Interviewer: One side of this target is a greasy patch on a helix, and its most distinctive feature is an exposed phenylalanine that three binder side chains crowd around. The target is a DUF4258 domain-containing protein from Sphingomonadaceae, and the binder is a nanobody. Here are both chains, numbered sequentially from the first residue shown.

The target's sequence: MIGTHYAVNAPMTNHALCRQQQRSIPQAVIDALLDFGERRPAGDGAESVYFTKRTWRRFASYVGVAVKGFERYRSCYVIEARDGTIVTAAFRH

The starting nanobody's sequence: EVQLQESGGGLVQAGGSLRLSCAASGRTSSINYMGWFRQAPGKEREFVAEIKWSGGTTYYADSVKGRFTISRDNAKNTVYLQMNSLKPEDTAVYYCAAFVFRGGFGFYWGQGTQVTVSS

Predicted complex (target, then binder):
Amino acid sequence: MIGTHYAVNAPMTNHALCRQQQRSIPQAVIDALLDFGERRPAGDGAESVYFTKRTWRRFASYVGVAVKGFERYRSCYVIEARDGTIVTAAFRH
Amino acid sequence: EVQLQESGGGLVQAGGSLRLSCAASGRTSSINYMGWFRQAPGKEREFVAEIKWSGGTTYYADSVKGRFTISRDNAKNTVYLQMNSLKPEDTAVYYCAAFVFRGGFGFYWGQGTQVTVSS
């Protein structure tokens, strides 16, 4: 399945969980990033996962009108370690 | 397909409490998370709380931690939002949400229920 993510939950460090809660980022947004996001190397085998204009359009097309409730999260990104663990979640720009 | 029906909104004085309910129907076995978002006039819809359908792990926005509690009744396919110590800033339309990741990604919203907190 393209964009396969850990349906139950992606493993996250305690640091990433704390930042997710401080920034009020829904877990569903993290899962959407892992499925749809563009990936770029972030050092030590980690990847930055984020929406581009193209990947956001794909996500929006997939979820339809429901995406209207999520536009503020377009600037979210995660850092995913080599083993699939989420080590941070944040907003960019 | 999942259908969501909210109830429990209303007018309450600051410091008061309300309990919102959201009944899920349809293909509820495919739900991964349910949650609550809210939208004040002129603002974007914002996350309030969510509960993982299996295991029951909960997540909250910082602005509501310690005041709001999300919970689930497995027998009724219903999620609740207990809102205590309400503030005028909590005034919004509250939307129930369901998130599905099996066989594809899906979001579902309810119609919303108005919560108004008077000072």

Interviewer: Which residue is that phenylalanine, and what surrounds it?

Designer: It is the target's Phe70. In the starting model, the binder's Phe99 and Phe107, both in CDR3, and its framework Trp109 pack on it. Phe105, also in CDR3, sits among the target's Ala32, Phe36, Phe59, Tyr62 and Val63. At the other end of the site, Tyr33 in CDR1 and Glu50 in CDR2 meet the target's Gln27. All of this is computed, not measured: the structures are predictions, and each change in binding is read from how a structure prediction model rates that variant's interface.

Interviewer: Start at Phe70, then. The first swap is leucine in place of Phe99. What does the old residue do?

Designer: Phe99 packs on the target's Ala28 and Phe70. With leucine there, the modelled interface deteriorates, so the starting design remains the baseline. The prediction doesn't settle on a placement for the variant, so there are no new contacts to read. A plausible reason is the loss of the aromatic ring beside Phe70.

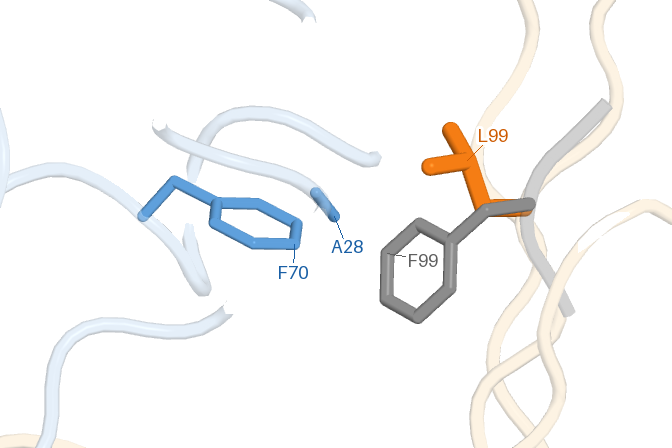
Leucine (orange) in place of Phe99 (gray), with the target's Ala28 and Phe70 in blue. Here and below, any dashes link polar atoms that lie close in one sampled model; the text goes by what most predictions agree on, which may be fewer bonds.

Interviewer: The next step is leucine in place of Phe105, the residue in the aromatic pocket.

Designer: Phe105 packs on the target's Ala32, Phe36, Phe59, Tyr62 and Val63. The swap comes out behind in the prediction, and the baseline holds. Leucine keeps most of those neighbors, losing Ala32, and its backbone hydrogen-bonds to Tyr62. The likely shortfall is that a smaller, non-aromatic side chain fills an aromatic-rich pocket less well.

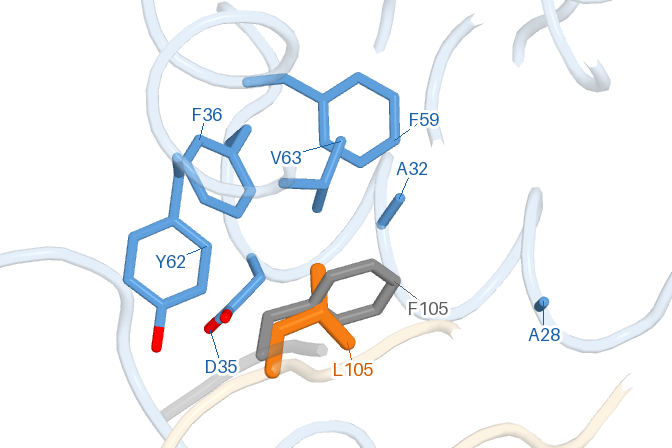
Leucine in place of Phe105, with the target's Ala28, Ala32, Asp35, Phe36, Phe59, Tyr62 and Val63 drawn.

Interviewer: Now a glycine in the same loop: tryptophan in place of Gly103.

Designer: Gly103 has no steady contact with the target, so this asks whether a big ring can find one. Computed binding goes down, and the baseline is unchanged. The tryptophan only grazes the target's Tyr6. It seems to add bulk without gaining a real partner.

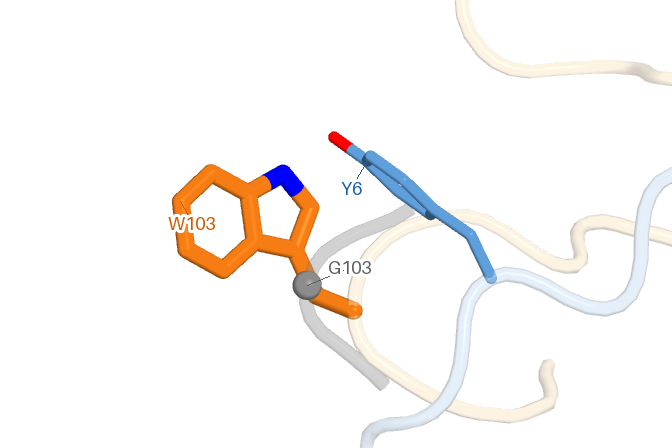
Tryptophan in place of Gly103, with the target's Tyr6 drawn.

Interviewer: Back to position 99, with tyrosine in place of Phe99. That is the same ring plus a hydroxyl.

Designer: The old ring, again, rests on the target's Ala28 and Phe70. The predicted effect is strongly positive, and this design becomes the new baseline. Tyr99 hydrogen-bonds to the target's Asp31 and packs on Gln27, Ala28 and Asp31, no longer on Phe70. Some neighbors shift too: Phe105 gains Ala28 but loses Phe36, Phe101 loses Ala28, and Glu50 no longer packs on Gln27. The likely reason is that the hydroxyl gives the charged Asp31 a polar partner, while the ring still covers Ala28.

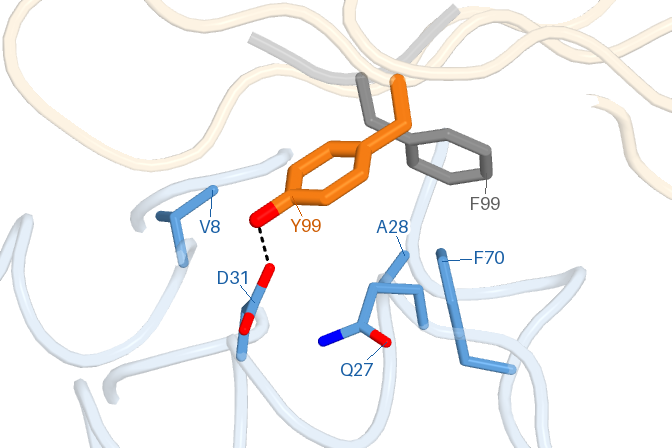
Tyrosine in place of Phe99, with the target's Val8, Gln27, Ala28, Asp31 and Phe70 drawn.

Interviewer: Next, aspartate in place of Gly104.

Designer: Gly104 makes only glancing contact with the target's Tyr62. The swap is predicted to be severely damaging, so the tyrosine design stays as the baseline. The model finds no reliable placement, so the contacts can't explain the result. One possibility is that a charged side chain is unwelcome beside so greasy a part of the site.

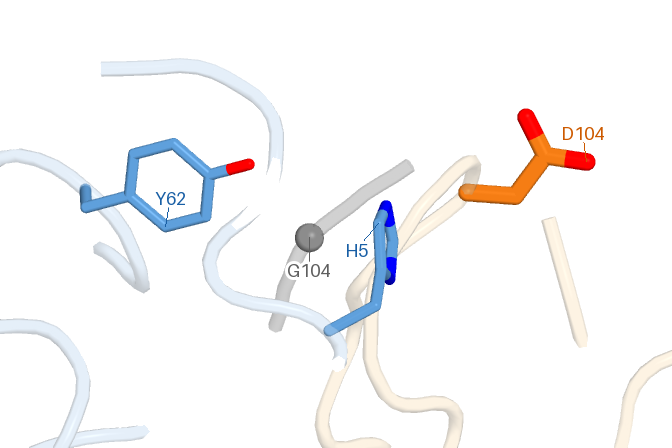
Aspartate in place of Gly104, laid onto the earlier design's pose, with the target's His5 and Tyr62 drawn.

Interviewer: And histidine in place of Gly103, where tryptophan was tried?

Designer: In the current baseline, Gly103 just brushes Tyr62 of the target. Histidine is predicted to be tolerated, with computed binding about level, and it isn't carried forward. It makes no steady contact of its own, which fits a position that contributes little directly.

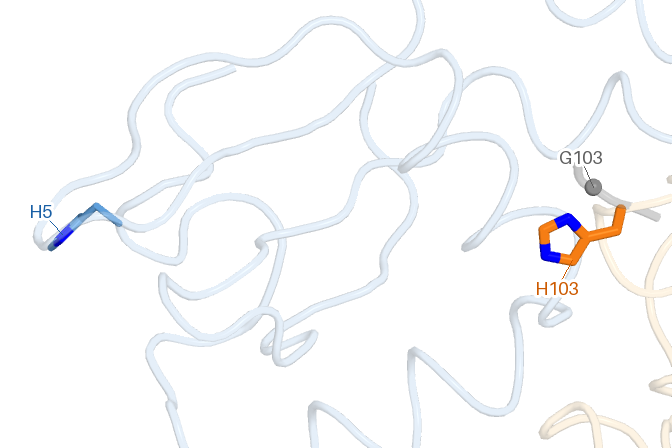
Histidine in place of Gly103, with the target's His5 drawn.

Interviewer: Over to CDR1, with leucine in place of Tyr33.

Designer: Tyr33 packs on the target's Gln27. Losing it is costly: the modelled interface deteriorates sharply, and the baseline stays put. No dependable placement emerges for the variant. Leucine has neither the ring nor the hydroxyl, and either loss could matter; this swap doesn't separate them.

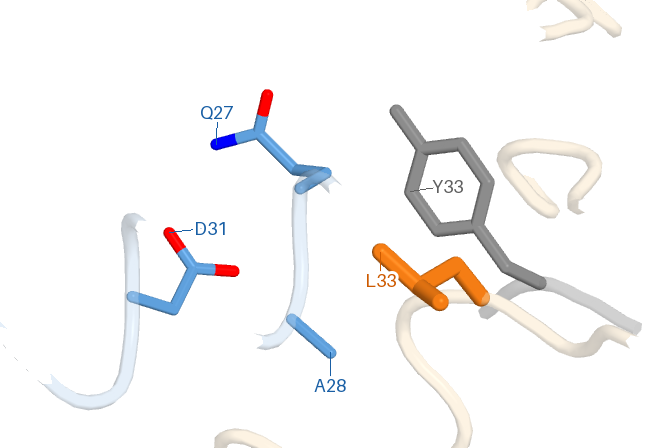
Leucine in place of Tyr33, with the target's Gln27, Ala28 and Asp31 drawn.

Interviewer: The next step is methionine in place of Phe101, still in CDR3.

Designer: Phe101 packs on the target's Val8 in this baseline. Computed binding hardly moves, and the baseline is kept. Methionine packs on Val8 as well, so one greasy side chain appears to stand in for the other.

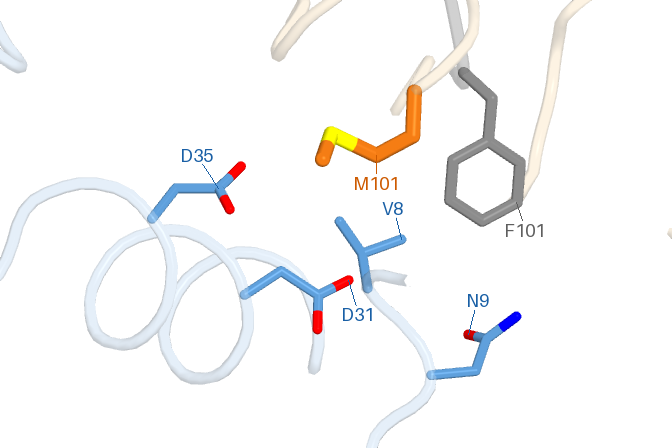
Methionine in place of Phe101, with the target's Val8, Asn9, Asp31 and Asp35 drawn.

Interviewer: Same position, but tyrosine in place of Phe101.

Designer: The starting contact is the same, Val8. This one comes out ahead in the prediction and becomes the new baseline, now with tyrosine at both 99 and 101. Tyr101 leaves Val8, packs on the target's Asp35 and hydrogen-bonds to it. As at position 99, a hydroxyl near an acidic residue is the probable advantage.

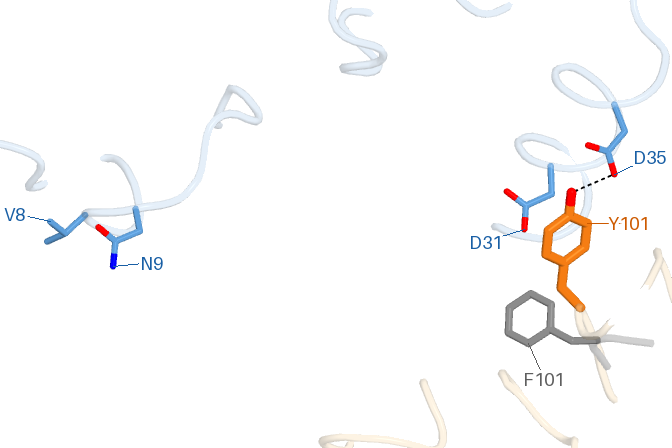
Tyrosine in place of Phe101, with the target's Val8, Asn9, Asp31 and Asp35 drawn.

Interviewer: In CDR2, aspartate in place of Ser54.

Designer: Ser54 has no steady contact with the target. The swap is predicted to be neutral, and the baseline doesn't change. Asp54 finds no steady contact either. Tyr101 stops packing on Asp35 in this model, without a visible effect on the overall rating.

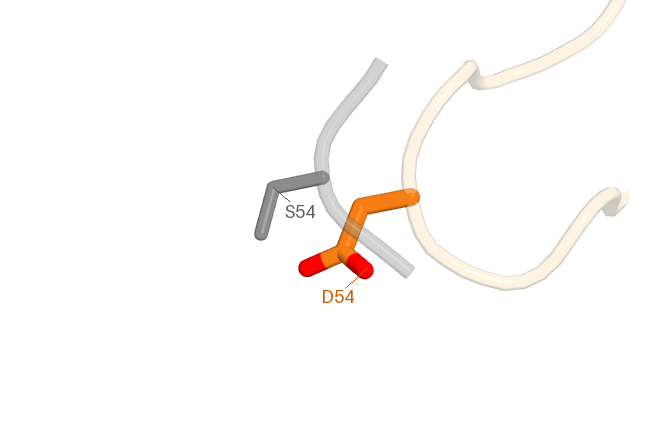
Aspartate in place of Ser54, with no target residue close enough to be drawn.

Interviewer: Also in CDR2, tyrosine in place of Thr57.

Designer: Thr57 touches nothing steadily. With tyrosine there, the modelled interface improves, and this design is the new baseline. Tyr57 packs on the target's Leu17, and the whole pose shifts. Tyr33 now packs on and hydrogen-bonds to the target's His15, and Glu50 packs on Gln27 again. In exchange, Tyr101 gives up Asp35 and the framework Phe37 gives up Tyr73. The added ring against Leu17 probably helps, but its share can't be separated from that of the shifted pose.

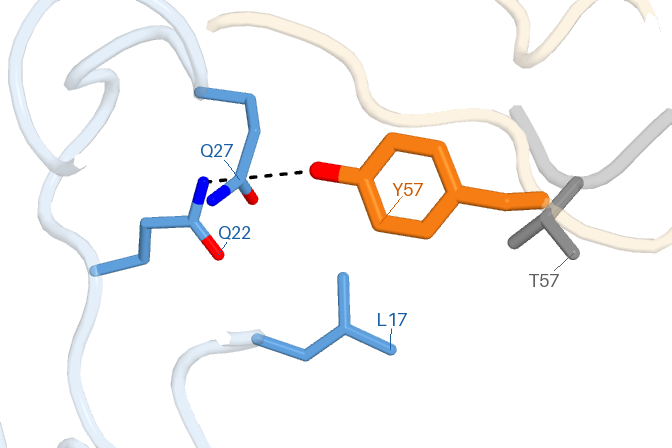
Tyrosine in place of Thr57, with the old binder laid onto the new pose and the target's Leu17, Gln22 and Gln27 drawn.

Interviewer: With the pose changed, leucine in place of Phe105 comes up again.

Designer: Phe105 is now more deeply involved. It packs on the target's Ala28, Asp31, Ala32, Phe59, Tyr62 and Val63, and its backbone hydrogen-bonds to Thr13. The predicted effect is negative, as before, and the baseline remains. Leucine packs on Phe59 alone, the pose shifts, and both Tyr33 and Tyr101 lose His15. Again, the smaller side chain without a ring seems unable to hold this pocket.

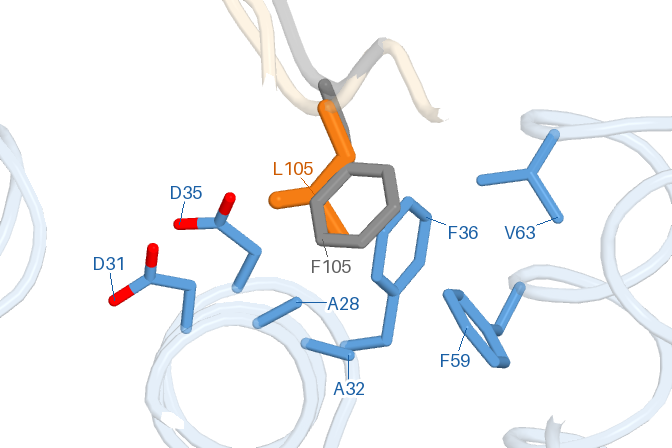
Leucine in place of Phe105, with the old binder laid onto the new pose and the target's Ala28, Asp31, Ala32, Asp35, Phe36, Phe59 and Val63 drawn.

Interviewer: What about phenylalanine in place of Tyr99, which takes only the hydroxyl away?

Designer: Tyr99 packs on the target's Gln27, Ala28 and Asp31 and hydrogen-bonds to Asp31. Without the hydroxyl, computed binding goes down, so Tyr99 stays in the baseline. Phe99 still packs on Ala28 and Asp31, but the hydrogen bond is gone. Phe105 also loses its bond to Thr13 and its packing on Ala28 and Asp31, while Phe37 picks up Tyr73 and Tyr57 picks up Gln27. The missing polar partner for Asp31 is the simplest explanation.

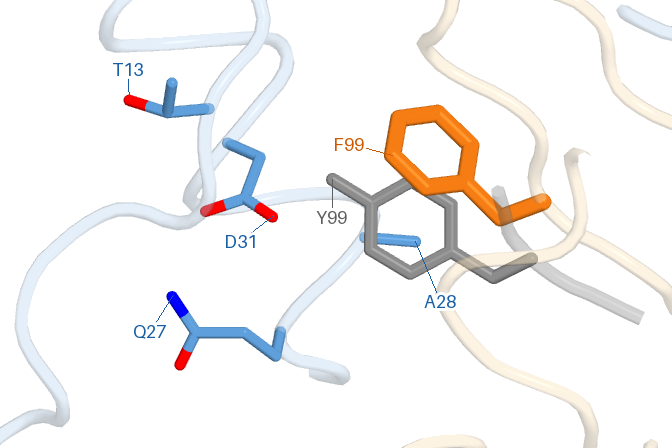
Phenylalanine in place of Tyr99, with the target's Thr13, Gln27, Ala28 and Asp31 drawn.

Interviewer: If Asp31 is negative, how about arginine in place of Tyr99?

Designer: It would replace those same contacts with a positive charge. Even so, the swap is predicted to be heavily damaging, and the baseline stands. The model offers no trustworthy placement, so any salt bridge with Asp31 remains hypothetical. Opposite charge alone apparently doesn't make up for losing the tyrosine ring.

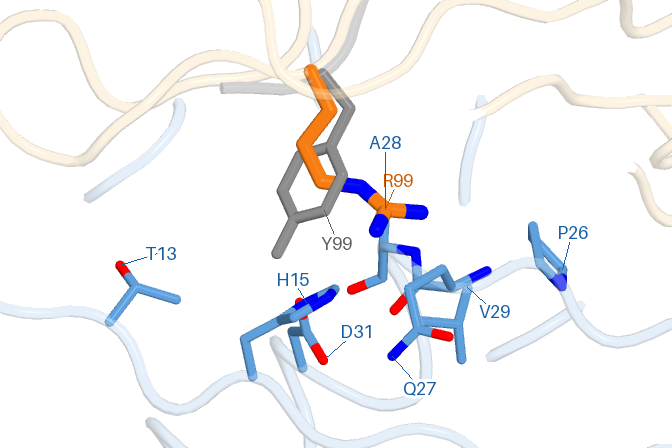
Arginine in place of Tyr99, laid onto the earlier design's pose, with the target's Thr13, His15, Pro26, Gln27, Ala28, Val29 and Asp31 drawn.

Interviewer: Now serine in place of Phe107.

Designer: Phe107 packs on the target's Ala28 and Phe70. The variant falls far behind in the prediction, and the baseline is retained. No clear placement is found for it. Serine is small and polar, so it likely leaves the greasy surface around Phe70 uncovered.

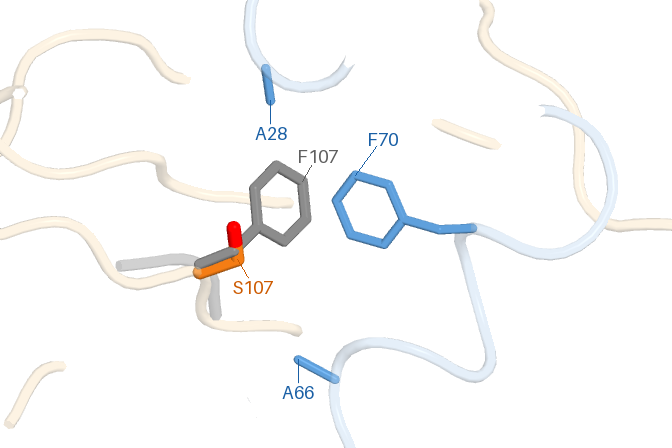
Serine in place of Phe107, laid onto the earlier design's pose, with the target's Ala28, Ala66 and Phe70 drawn.

Interviewer: Then lysine in place of Tyr59, in CDR2.

Designer: Tyr59 packs on the target's Gln22 and Ser24, and its side chain hydrogen-bonds to the backbone of Ser24. Lysine comes out behind, so the baseline is untouched. Lys59 packs on Arg23 and hydrogen-bonds to the backbone of Ile25. Asp62 of the binder gains a salt bridge with Arg23, yet Tyr33 loses His15 and Tyr57 loses Leu17. Putting a positive lysine beside a positive arginine is a likely part of the cost.

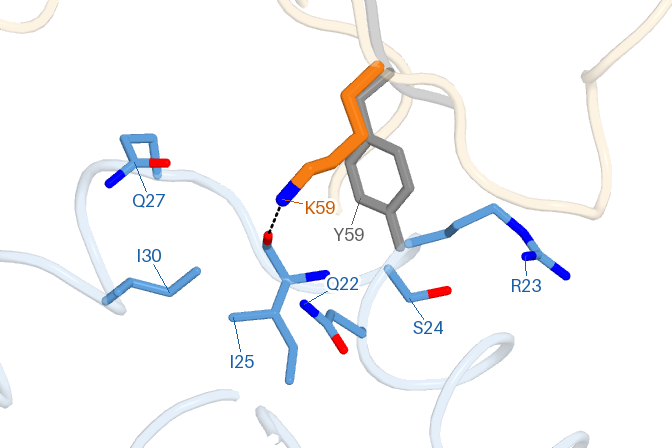
Lysine in place of Tyr59, with the target's Gln22, Arg23, Ser24, Ile25, Gln27 and Ile30 drawn.

Interviewer: Returning to position 101, glutamate in place of Tyr101.

Designer: Since the pose shifted, Tyr101 packs on the target's Thr13 and His15. Glutamate makes the modelled interface deteriorate, and the baseline keeps its tyrosine. The new side chain sits close to Asp31, negative near negative, which is the likely problem. Tyr33 also loses His15, and Phe105 loses its bond to Thr13.

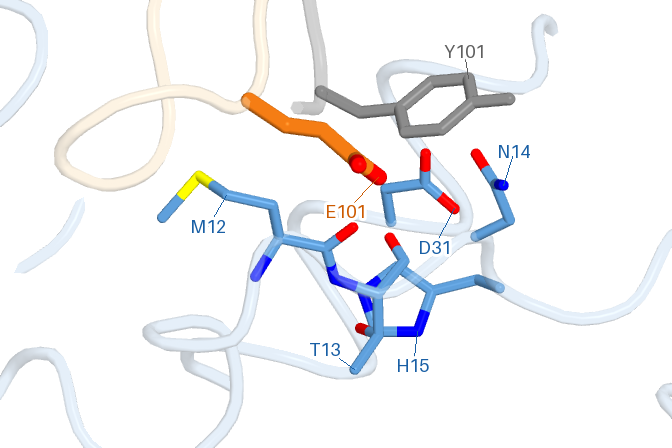
Glutamate in place of Tyr101, with the target's Met12, Thr13, Asn14, His15 and Asp31 drawn.

Interviewer: And phenylalanine in place of Tyr101?

Designer: The old contacts are again Thr13 and His15. Computed binding is about unchanged, so the baseline stays as it is. Phe101 packs on the same two residues, which suggests that the ring does the work in this pose and the hydroxyl adds little.

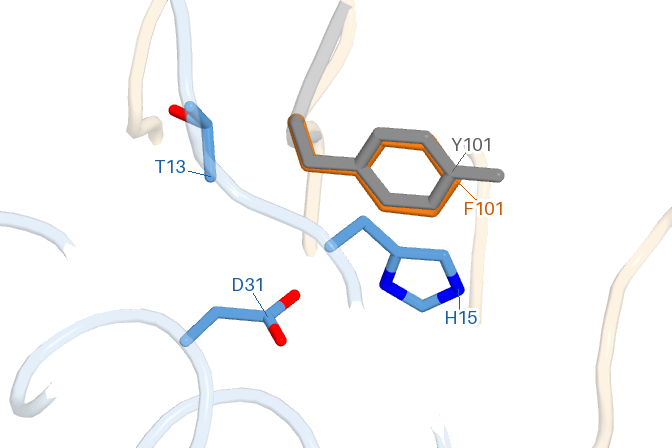
Phenylalanine in place of Tyr101, with the target's Thr13, His15 and Asp31 drawn.

Interviewer: Which design is the overall best, then?

Designer: The one carrying tyrosine at 57, 99 and 101, which is predicted to be far better than the start.

The best design's sequence: EVQLQESGGGLVQAGGSLRLSCAASGRTSSINYMGWFRQAPGKEREFVAEIKWSGGYTYYADSVKGRFTISRDNAKNTVYLQMNSLKPEDTAVYYCAAYVYRGGFGFYWGQGTQVTVSS

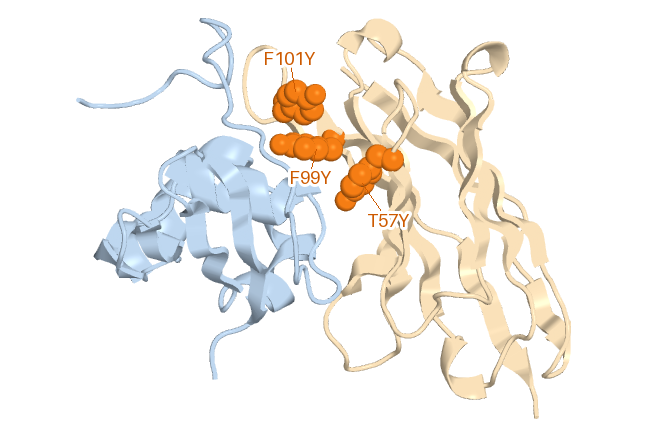
The whole final complex, with the target in pale blue, the binder in pale orange, and the side chains that differ from the start as orange spheres.

Interviewer: So what does this target want from a binder?

Designer: The predictions favor an aromatic CDR3 with a hydroxyl in the right spot. Position 99 wants tyrosine: the ring covers Ala28 while the hydroxyl meets Asp31. Phenylalanine rates lower in both poses, leucine rates below phenylalanine, and arginine fares very badly. Position 105 favors phenylalanine over leucine in the pocket around Phe59, Tyr62 and Val63. Position 107 needs something greasy against Ala28 and Phe70; serine is the only alternative tried, and it does badly.

Interviewer: And outside CDR3?

Designer: Tyr33 and Tyr59 are worth keeping, given how leucine and lysine fare in their places. Tyrosine at 57 is favored, although its contact with Leu17 arrives together with a shift in pose. Position 101 is more forgiving. Tyrosine helps there at first, but phenylalanine does equally well once the pose has moved, so the lasting value of that hydroxyl is uncertain.

Interviewer: What should a designer avoid?

Designer: Negative charge near Asp31, as with glutamate at 101, and positive charge beside Arg23, as with lysine at 59. Aspartate at 104 also rates very poorly, though the contacts don't show why. Bulk at 103 isn't rewarded: histidine is merely tolerated, and tryptophan rates worse. Position 54 looks indifferent to the one swap tried. Whether any of these designs really binds is still unknown.